Designing an antibody Fv against an Escherichia adhesin regulator

The target is an adhesin biosynthesis transcription regulatory family protein from Escherichia: MPASLSNEHFWMLIEISPVYSEKMIRALRDFLVLGKERKKICELHNVSLSYFSVALGRISHVNEIVSSLTTYYCSDNSINS

The starting Fv, with its heavy chain (HC) and light chain (LC) each numbered sequentially: VH: QVQLVQSGAELKKPGSSVKVSCKASGYTFTEYSINWVKQAPGQGLEWIGRIFTEYDITHYNQDFKDKATLTVDKSTNTAYMELSSLRSEDTAVYYCARTDDDSLADWGQGTLVTVSS VL: DIQMTQSPSTLSASVGDRVTITCKASENIYNVLSWYQQKPGKAPKLLIYGASNLQTGVPSRFSGSGSGTDFTLTISSLQPDDFATYYCGQGYSEPTTFGQGTKVEVK

Modelled complex:
């Protein structure tokens, strides 16, 4: 989903994600934060479309897991509230 | 032309700290990370970490996360590395280097930090 | 961490020789491999990026090949300026890691 993240949200995901090369990190930001076109992004950063698609799937999955984890951090499991 | 100019050599006592500067020119500072690399006398290259200059995002080699602190001043296009609690094994030449195309494409001239009692 | 192993550690050669240095990664780094040259008292200089791409200003006698885990730097005809230490480095994942170096010295 292009332009789906704020810049701060993106960098937080990178910090906890599987390690990516710097080219891939910048390519992912162009798509997820700035909403640039996939083919142009891959051309500009010299990364393959297939590798970009894999990397995009990985960071999207991390985001989904983080979303699922919110119930463990946003609820008070130690006391009744 | 891309150029990275580092601050001069430092002679320090054990337990002190040092801050090395790396002034960048010839490119858009915020578009590329700055890396720091250690080379002890007669040794190879060891990556300390990098800073993504646009947002002050730092990624450290685990071996250096309690030793080095990376910062930037975007108004002067200058990256800094501070080494704390200096010990004799911190004696080395320290390089800054700009990442381009997943490689360390441009290097500063190096800063010799000598730690002796 | 991805370990990078260079071979040989030291190489004696004469001007005109074909020189080959190898670098092995402990896991797949695709083509995200660079070669650097360093002379005493000087900063490293990028020669090859992306395993096989020649950096601007680097003589064409330098070439790189390989992918995955096995990589090679070749100097087709060694020149006096080429006596130096050579390092491979990977940019695929953090921490960025380097080979231990190969010193190319006069026979």
């Amino acid at each position: 989903m292009p332009a789906s993240l704020s810049n701060e949200h993106f960098w937080m995901l990178i910090e906890i994600s599987p390690v990516y090369s710097e080219k891939m990190i910048r390519a992912l930001r162009d798509f997820l934060v700035l909403g640039k076109e996939r083919k142009k992004i891959c051309e500009l950063h010299n990364v393959s479309l297939s590798y970009f698609s894999v990397a995009l799937g990985r960071i999207s999955h991390v985001n989904e897991i983080v979303s699922s984890l919110t119930t463990y951090y946003c609820s008070d499991n130690s006391i009744n509230s | 032309q891309v150029q990275l100019v580092q601050s001069g050599a430092e002679l320090k006592k054990p337990g002190s700290s040092v801050k090395v500067s790396c002034k960048a020119s010839g490119y858009t500072f915020t578009e590329y990370s700055i890396n720091w690399v250690k080379q002890a006398p007669g040794q190879g290259l060891e990556w300390i970490g990098r800073i993504f200059t646009e947002y002050d995002i730092t990624h450290y080699n685990q071996d250096f996360k309690d030793k080095a602190t990376l910062t930037v001043d975007k108004s002067t296009n200058t990256a800094y590395m501070e080494l704390s609690s200096l010990r004799s094994e911190d004696t080395a030449v320290y390089y800054c280097a700009r990442t381009d195309d997943d490689s360390l494409a441009d290097w500063g001239q190096g800063t010799l930090v000598t730690v002796s009692s | 961490d991805i370990q990078m192993t260079q071979s040989p550690s030291t190489l004696s050669a004469s001007v005109g020789d074909r020189v080959t240095i190898t670098c092995k990664a402990s896991e797949n780094i695709y083509n995200v491999l660079s070669w650097y040259q360093q002379k005493p008292g000087k900063a490293p200089k990028l020669l090859i990026y992306g395993a096989s791409n020649l950096q601007t200003g680097v003589p064409s006698r330098f070439s790189g090949s390989g992918s995955g885990t096995d990589f090679t730097l070749t100097i087709s005809s060694l020149q006096p300026d080429d006596f130096a230490t050579y390092y491979c480095g990977q940019g695929y994942s953090e921490p960025t890691t380097f080979g231990q170096g190969t010193k190319v010295e006069v026979k």

Every structure and binding outcome here is computed, not measured.

Q: What happens when HC Tyr32 to Ala, HC Ile57 to Gln, HC Thr99 to Val and LC Tyr92 to Arg are made together?

A: Predicted binding is improved, and this design becomes the running best. LC Tyr92 only grazes the target, whereas the arginine makes a backbone-to-backbone hydrogen bond with target Ser21, despite lying near the like charge of target Arg58. HC Val99 loses threonine's hydrogen bond to target Glu22 but still rests against it. HC Gln57 stays on target Trp11, and HC Ala32 remains peripheral. Elsewhere, HC Phe52 gains contact with target Ile25, and HC His59 with target Trp11. No single substitution can take the credit.

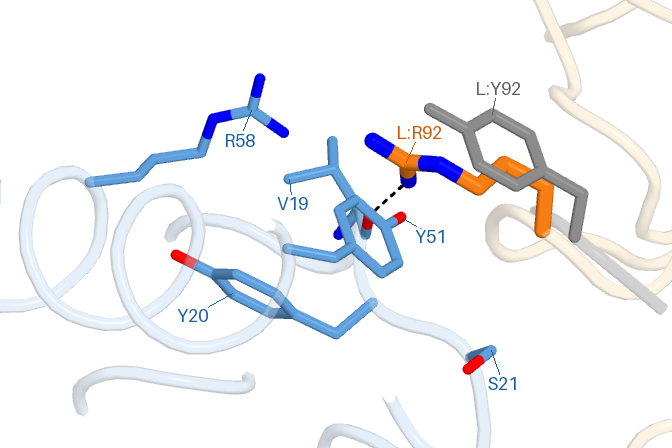
LC Tyr92 to Arg, with the old side chain gray, the new one orange, and target Val19, Tyr20, Ser21, Tyr51 and Arg58 blue. These views use one predicted model apiece and draw its polar contacts as dashes; a bond that most other predictions lack is treated as absent in the text.

Q: How does the running best respond to HC Ser33 to His with HC Asp102 to Asn?

A: The modelled interaction gets much weaker, and no reliable pose emerges. In the running best, HC Ser33 in CDR-H1 hydrogen-bonds to target Glu22, while HC Asp102 in CDR-H3 bonds to target Ser21 and the backbone of Glu22 and Lys23. Adding bulk and removing charge probably disturbs this polar network.

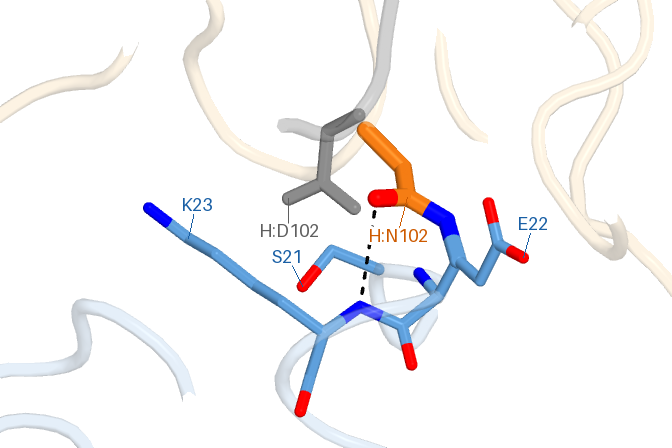
HC Asp102 to Asn beside target Ser21, Glu22 and Lys23.

Q: What about HC Thr30 to Phe, HC Phe52 to Lys, LC Arg92 to Lys and LC Ser93 to Val?

A: Predicted binding is greatly reduced, and the Fv cannot be placed with confidence. HC Phe52 in CDR-H2 normally nestles against target Trp11, Glu22 and Ile25. A charged lysine may suit that partly hydrophobic patch poorly, though the other substitutions could contribute.

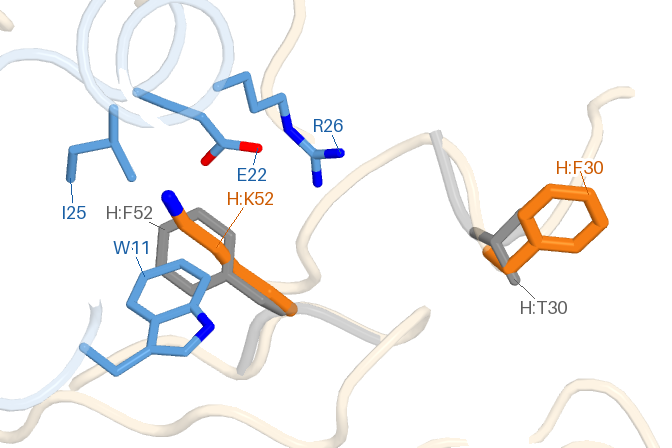
HC Phe52 to Lys and HC Thr30 to Phe, overlaid on the earlier pose, with target Trp11, Glu22, Ile25 and Arg26.

Q: What does LC Glu94 to Ser, in CDR-L3, do alone?

A: It strengthens the modelled interaction and joins the running best. Serine keeps the backbone hydrogen bond with target Pro18 but gives up glutamate's packing there. HC Phe52 gains contact with target Arg26, while HC His59 leaves target Trp11. A small, neutral side chain may let the loop settle more easily, but the contacts offer no clear explanation.

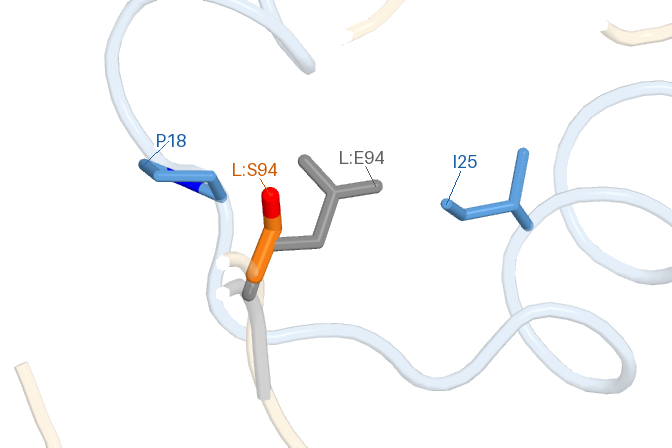
LC Glu94 to Ser with target Pro18 and Ile25.

Q: What follows from shortening two side chains, HC Gln57 to Asn and HC Asp102 to Ser?

A: Predicted binding falls sharply, leaving no dependable pose. Asparagine may not reach target Trp11 as glutamine does, and serine probably cannot reproduce aspartate's hydrogen bonds around target Ser21. This design cannot separate the two effects.

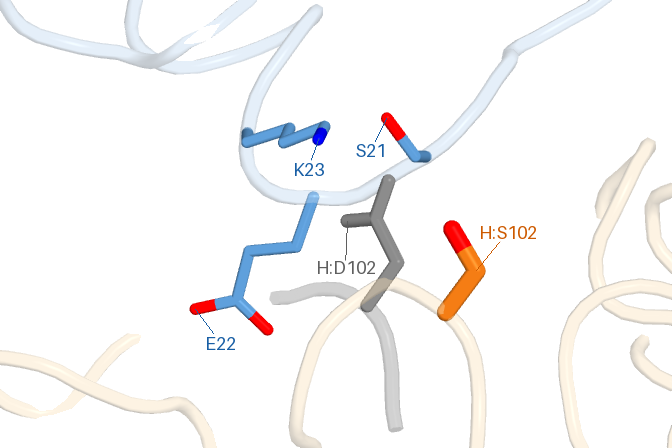
HC Asp102 to Ser near target Ser21, Glu22 and Lys23.

Q: What if HC Gln57 to Ile and LC Ser94 to Glu restore two starting residues?

A: The modelled interaction becomes far weaker, and the pose is uncertain. Earlier contacts do not explain this: isoleucine and glutamine both lie against target Trp11, and glutamate and serine both allow the backbone bond to target Pro18. A residue's value may depend on the substitutions around it.

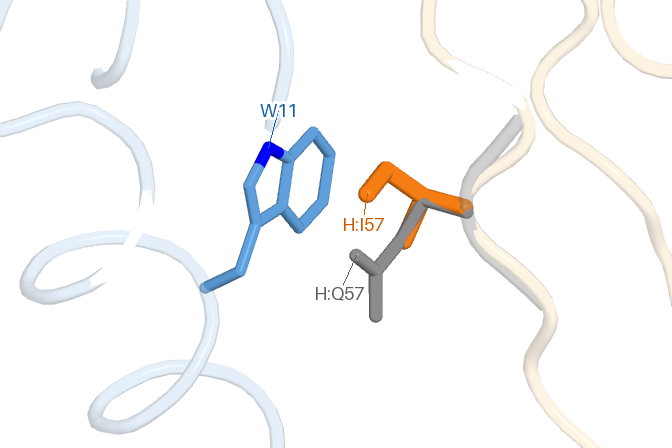
HC Gln57 to Ile, overlaid on the earlier pose, with target Trp11.

Q: How does a design with HC Arg50 to His, HC Phe52 to Trp, HC Tyr55 to Trp and LC Arg92 to Thr fare?

A: Its predicted binding is reduced. The salt bridge from HC Arg50 to target Glu22 becomes a histidine hydrogen bond. Both tryptophans cover the same target residues as the smaller rings they replace. LC Thr92 keeps the backbone bond to target Ser21 but loses contact with Val19, while the HC Glu31 backbone gains a bond to target Arg26. The lost charge pairing is one plausible cause.

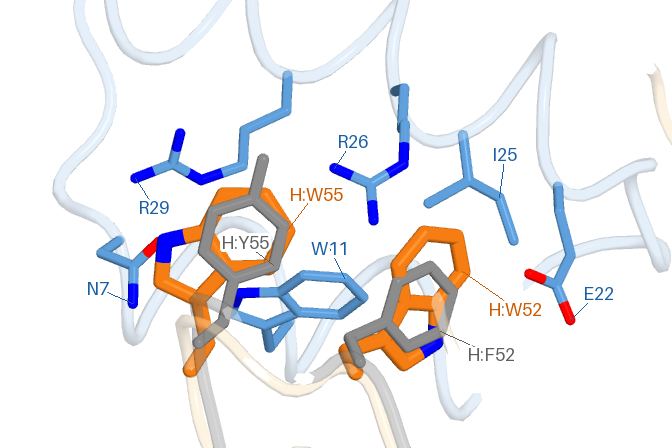
HC Phe52 to Trp and HC Tyr55 to Trp with target Asn7, Trp11, Glu22, Ile25, Arg26 and Arg29.

Q: What does HC Asp102 to Asn do by itself?

A: The modelled interaction gets weaker. Asparagine still touches target Ser21 but loses the hydrogen bonds to it and to the backbone of Glu22 and Lys23. The backbone bonds from LC Arg92 and LC Ser94 also disappear, and new contacts with target Arg26, including a salt bridge from HC Glu54, apparently do not compensate. A carboxylate accepts hydrogen bonds at both oxygens, which likely suits these backbone NH groups better than a neutral amide does.

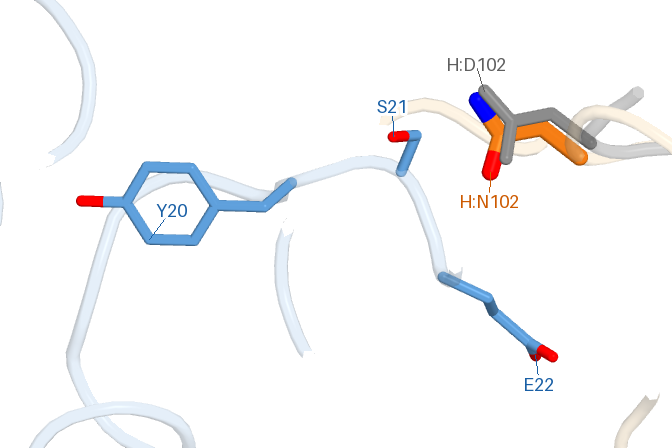
HC Asp102 to Asn, with the earlier binder overlaid on the new pose, beside target Tyr20, Ser21 and Glu22.

Q: What comes of pairing HC Ser33 to Ala with HC Phe52 to Trp?

A: Predicted binding is greatly reduced, with no trustworthy pose. Alanine lacks the hydroxyl that bonds to target Glu22, and tryptophan adds bulk beside that same glutamate. Either or both could be responsible.

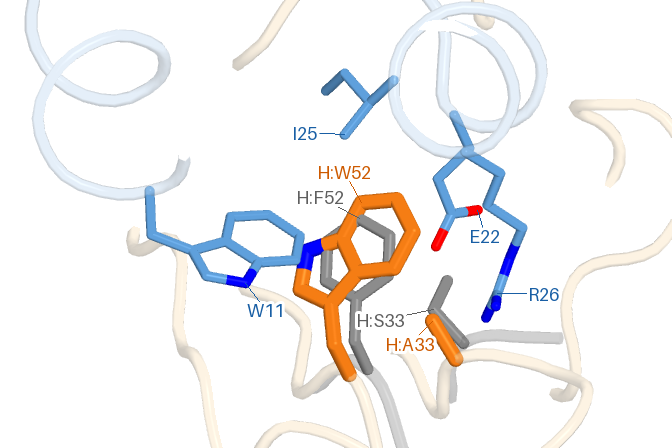
HC Phe52 to Trp and HC Ser33 to Ala with target Trp11, Glu22, Ile25 and Arg26.

Q: And HC Asp102 to Ser on its own?

A: This weakens the modelled interaction. Serine merely brushes target Ser21, and aspartate's hydrogen bonds vanish. As with asparagine, the LC backbone bonds to target Ser21 and Pro18 are lost while HC Glu54 and HC Tyr55 engage target Arg26. The shared pattern suggests that aspartate helps orient the whole Fv.

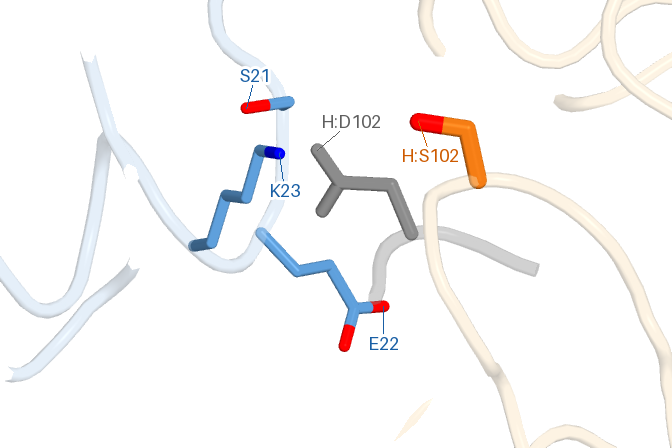
HC Asp102 to Ser with target Ser21, Glu22 and Lys23.

Q: What is the effect of adding charges through HC Thr30 to Arg and HC Gln57 to Glu?

A: Predicted binding is essentially unchanged, so the running best stays as it is. HC Arg30, like threonine, only skims target Arg26, and HC Glu57 lies against target Trp11 as glutamine does. LC Arg92 gains a hydrogen bond to target Tyr51 without evident benefit. Both positions seem to tolerate these charges, at least together.

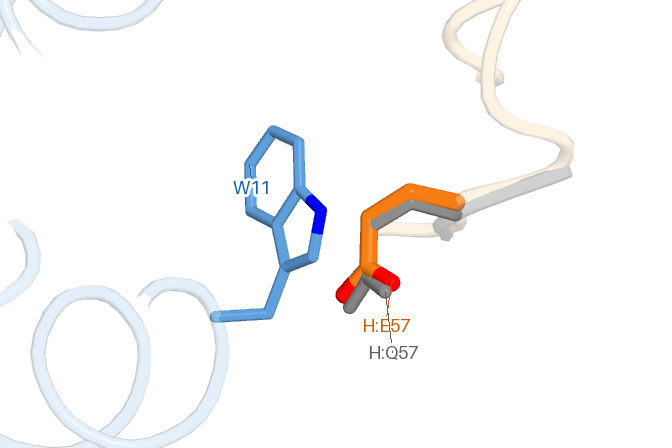
HC Gln57 to Glu beside target Trp11.

Q: How do HC Ser33 to Phe and LC Arg92 to Lys affect the design?

A: The modelled interaction is much weaker, and the Fv has no well-defined placement. Lysine keeps the positive charge and could in principle keep the backbone bond to target Ser21. Phenylalanine is the likelier cause, since it puts a large nonpolar ring where a hydroxyl meets target Glu22.

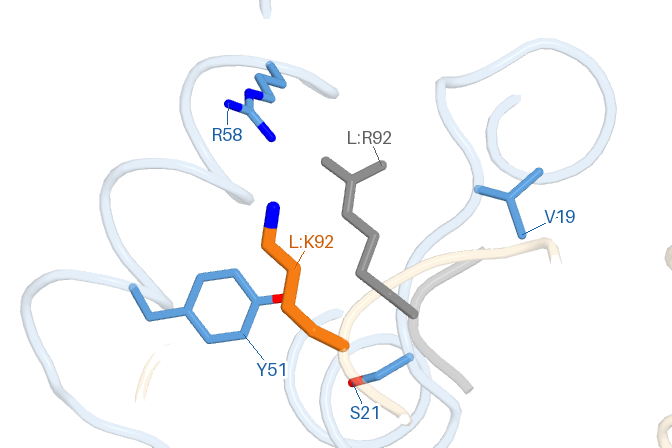
LC Arg92 to Lys with target Val19, Ser21, Tyr51 and Arg58.

Q: What happens with HC Ser33 to Asp, HC Asp101 to Asn, HC Asp102 to Asn and LC Arg92 to Thr?

A: Predicted binding drops steeply, and there is no reliable pose to inspect. The design removes the charge behind HC Asp101's salt bridge to target Lys23, repeats the unfavorable asparagine at HC position 102, and puts an acid where it could repel target Glu22. Mismatched charges are a reasonable explanation.

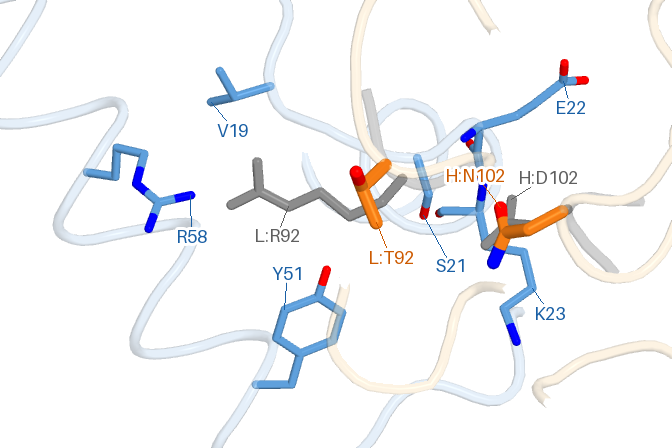
HC Asp102 to Asn and LC Arg92 to Thr, overlaid on the earlier pose, with target Val19, Ser21, Glu22, Lys23, Tyr51 and Arg58.

Q: What about HC Phe52 to Trp alongside LC Ser93 to Leu?

A: The modelled interaction gets far weaker. Tryptophan meets the same target residues as phenylalanine, leucine gains packing against target Tyr20, and HC Glu54 forms a salt bridge with target Arg26. However, HC Asp102 loses its packing and backbone bond with target Lys23, and LC Arg92 loses its bond to target Ser21. Extra bulk at either site may displace these central contacts.

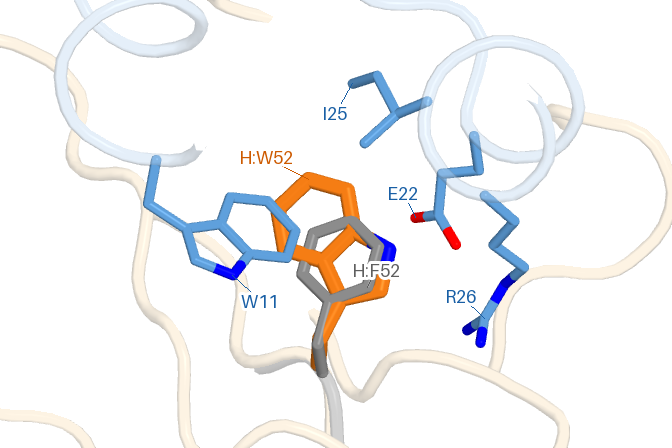
HC Phe52 to Trp among target Trp11, Glu22, Ile25 and Arg26.

Q: What does HC Ser33 to His do as a lone substitution?

A: It greatly reduces predicted binding. Histidine presses against target Glu22 and Arg26, but serine's side-chain and backbone hydrogen bonds to Glu22 are gone, and HC Phe52 loses contact with Arg26. New bonds from HC Asn35 to target Glu22 and from the HC Glu31 backbone to target Arg26 apparently cannot make up the difference. The site seems to need a small hydrogen-bond donor.

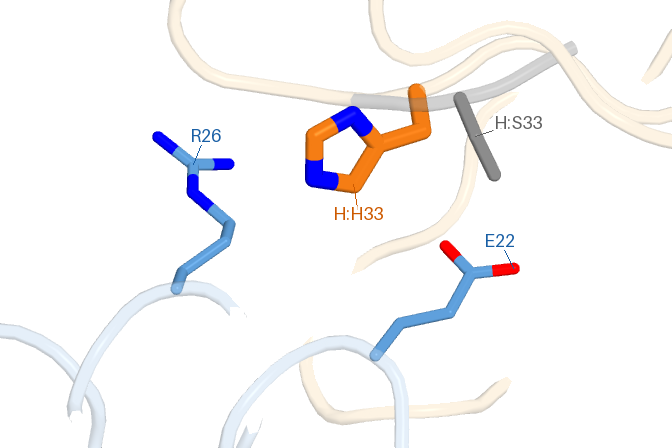
HC Ser33 to His with target Glu22 and Arg26.

Q: What results from HC Asp101 to Glu together with LC Val32 to Ile?

A: Predicted binding is improved, and both substitutions enter the running best. HC Glu101 keeps the packing and salt bridge with target Lys23 and adds a hydrogen bond to target Asn46, probably thanks to its longer reach. In CDR-L1, LC Ile32 lightly touches target Ser21 and Tyr51, whereas valine has no steady contact. Their separate contributions are unknown.

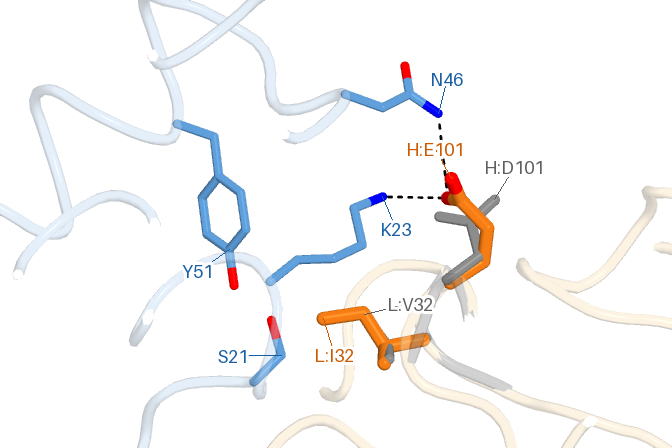
HC Asp101 to Glu and LC Val32 to Ile with target Ser21, Lys23, Asn46 and Tyr51.

This last design is the best overall. It carries HC Tyr32 to Ala, Ile57 to Gln, Thr99 to Val and Asp101 to Glu, plus LC Val32 to Ile, Tyr92 to Arg and Glu94 to Ser. Its predicted binding is greatly improved over the start, with moderate confidence in the modelled interface.

Its sequence: VH: QVQLVQSGAELKKPGSSVKVSCKASGYTFTEASINWVKQAPGQGLEWIGRIFTEYDQTHYNQDFKDKATLTVDKSTNTAYMELSSLRSEDTAVYYCARVDEDSLADWGQGTLVTVSS VL: DIQMTQSPSTLSASVGDRVTITCKASENIYNILSWYQQKPGKAPKLLIYGASNLQTGVPSRFSGSGSGTDFTLTISSLQPDDFATYYCGQGRSSPTTFGQGTKVEVK

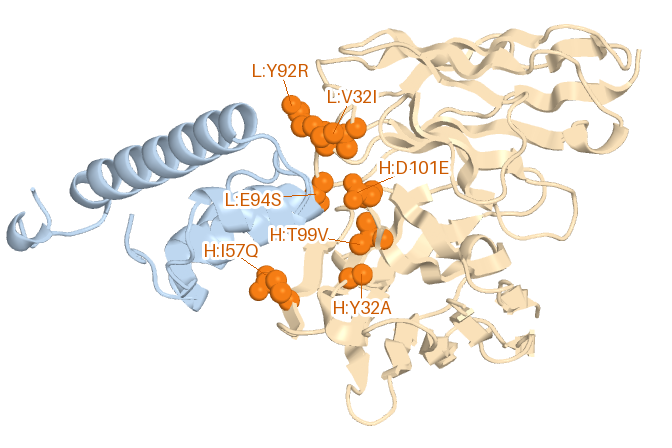
The whole final complex, with the target pale blue, the binder pale orange and side chains that differ from the start as orange spheres.

What this target wants, according to the predictions, is above all a close polar fit around its Ser21, Glu22 and Lys23. They favor a small hydroxyl at HC Ser33, a carboxylate at HC Asp102, and an acid at HC position 101 facing target Lys23, where glutamate also reaches target Asn46. HC Val99 rests against target Glu22. HC Arg50 pairs with that glutamate in earlier designs, though not clearly in the final model.

Beside this core, the predictions favor the aromatic rings of HC Phe52 and HC Tyr55 across target Trp11, Ile25, Arg26 and Arg29, with HC Gln57 and HC His59 also against Trp11. LC Tyr30 meets target Tyr51, while LC Arg92 and LC Ser94 bond through their backbones to target Ser21 and Pro18. Serine is preferred to glutamate at LC position 94.

The predictions argue against bulk at HC position 33 and against neutralizing HC Asp102. Every design that replaces HC Phe52 also fares worse, although none tests it alone. New contacts around target Arg26 do not appear to repay the loss of the central hydrogen bonds.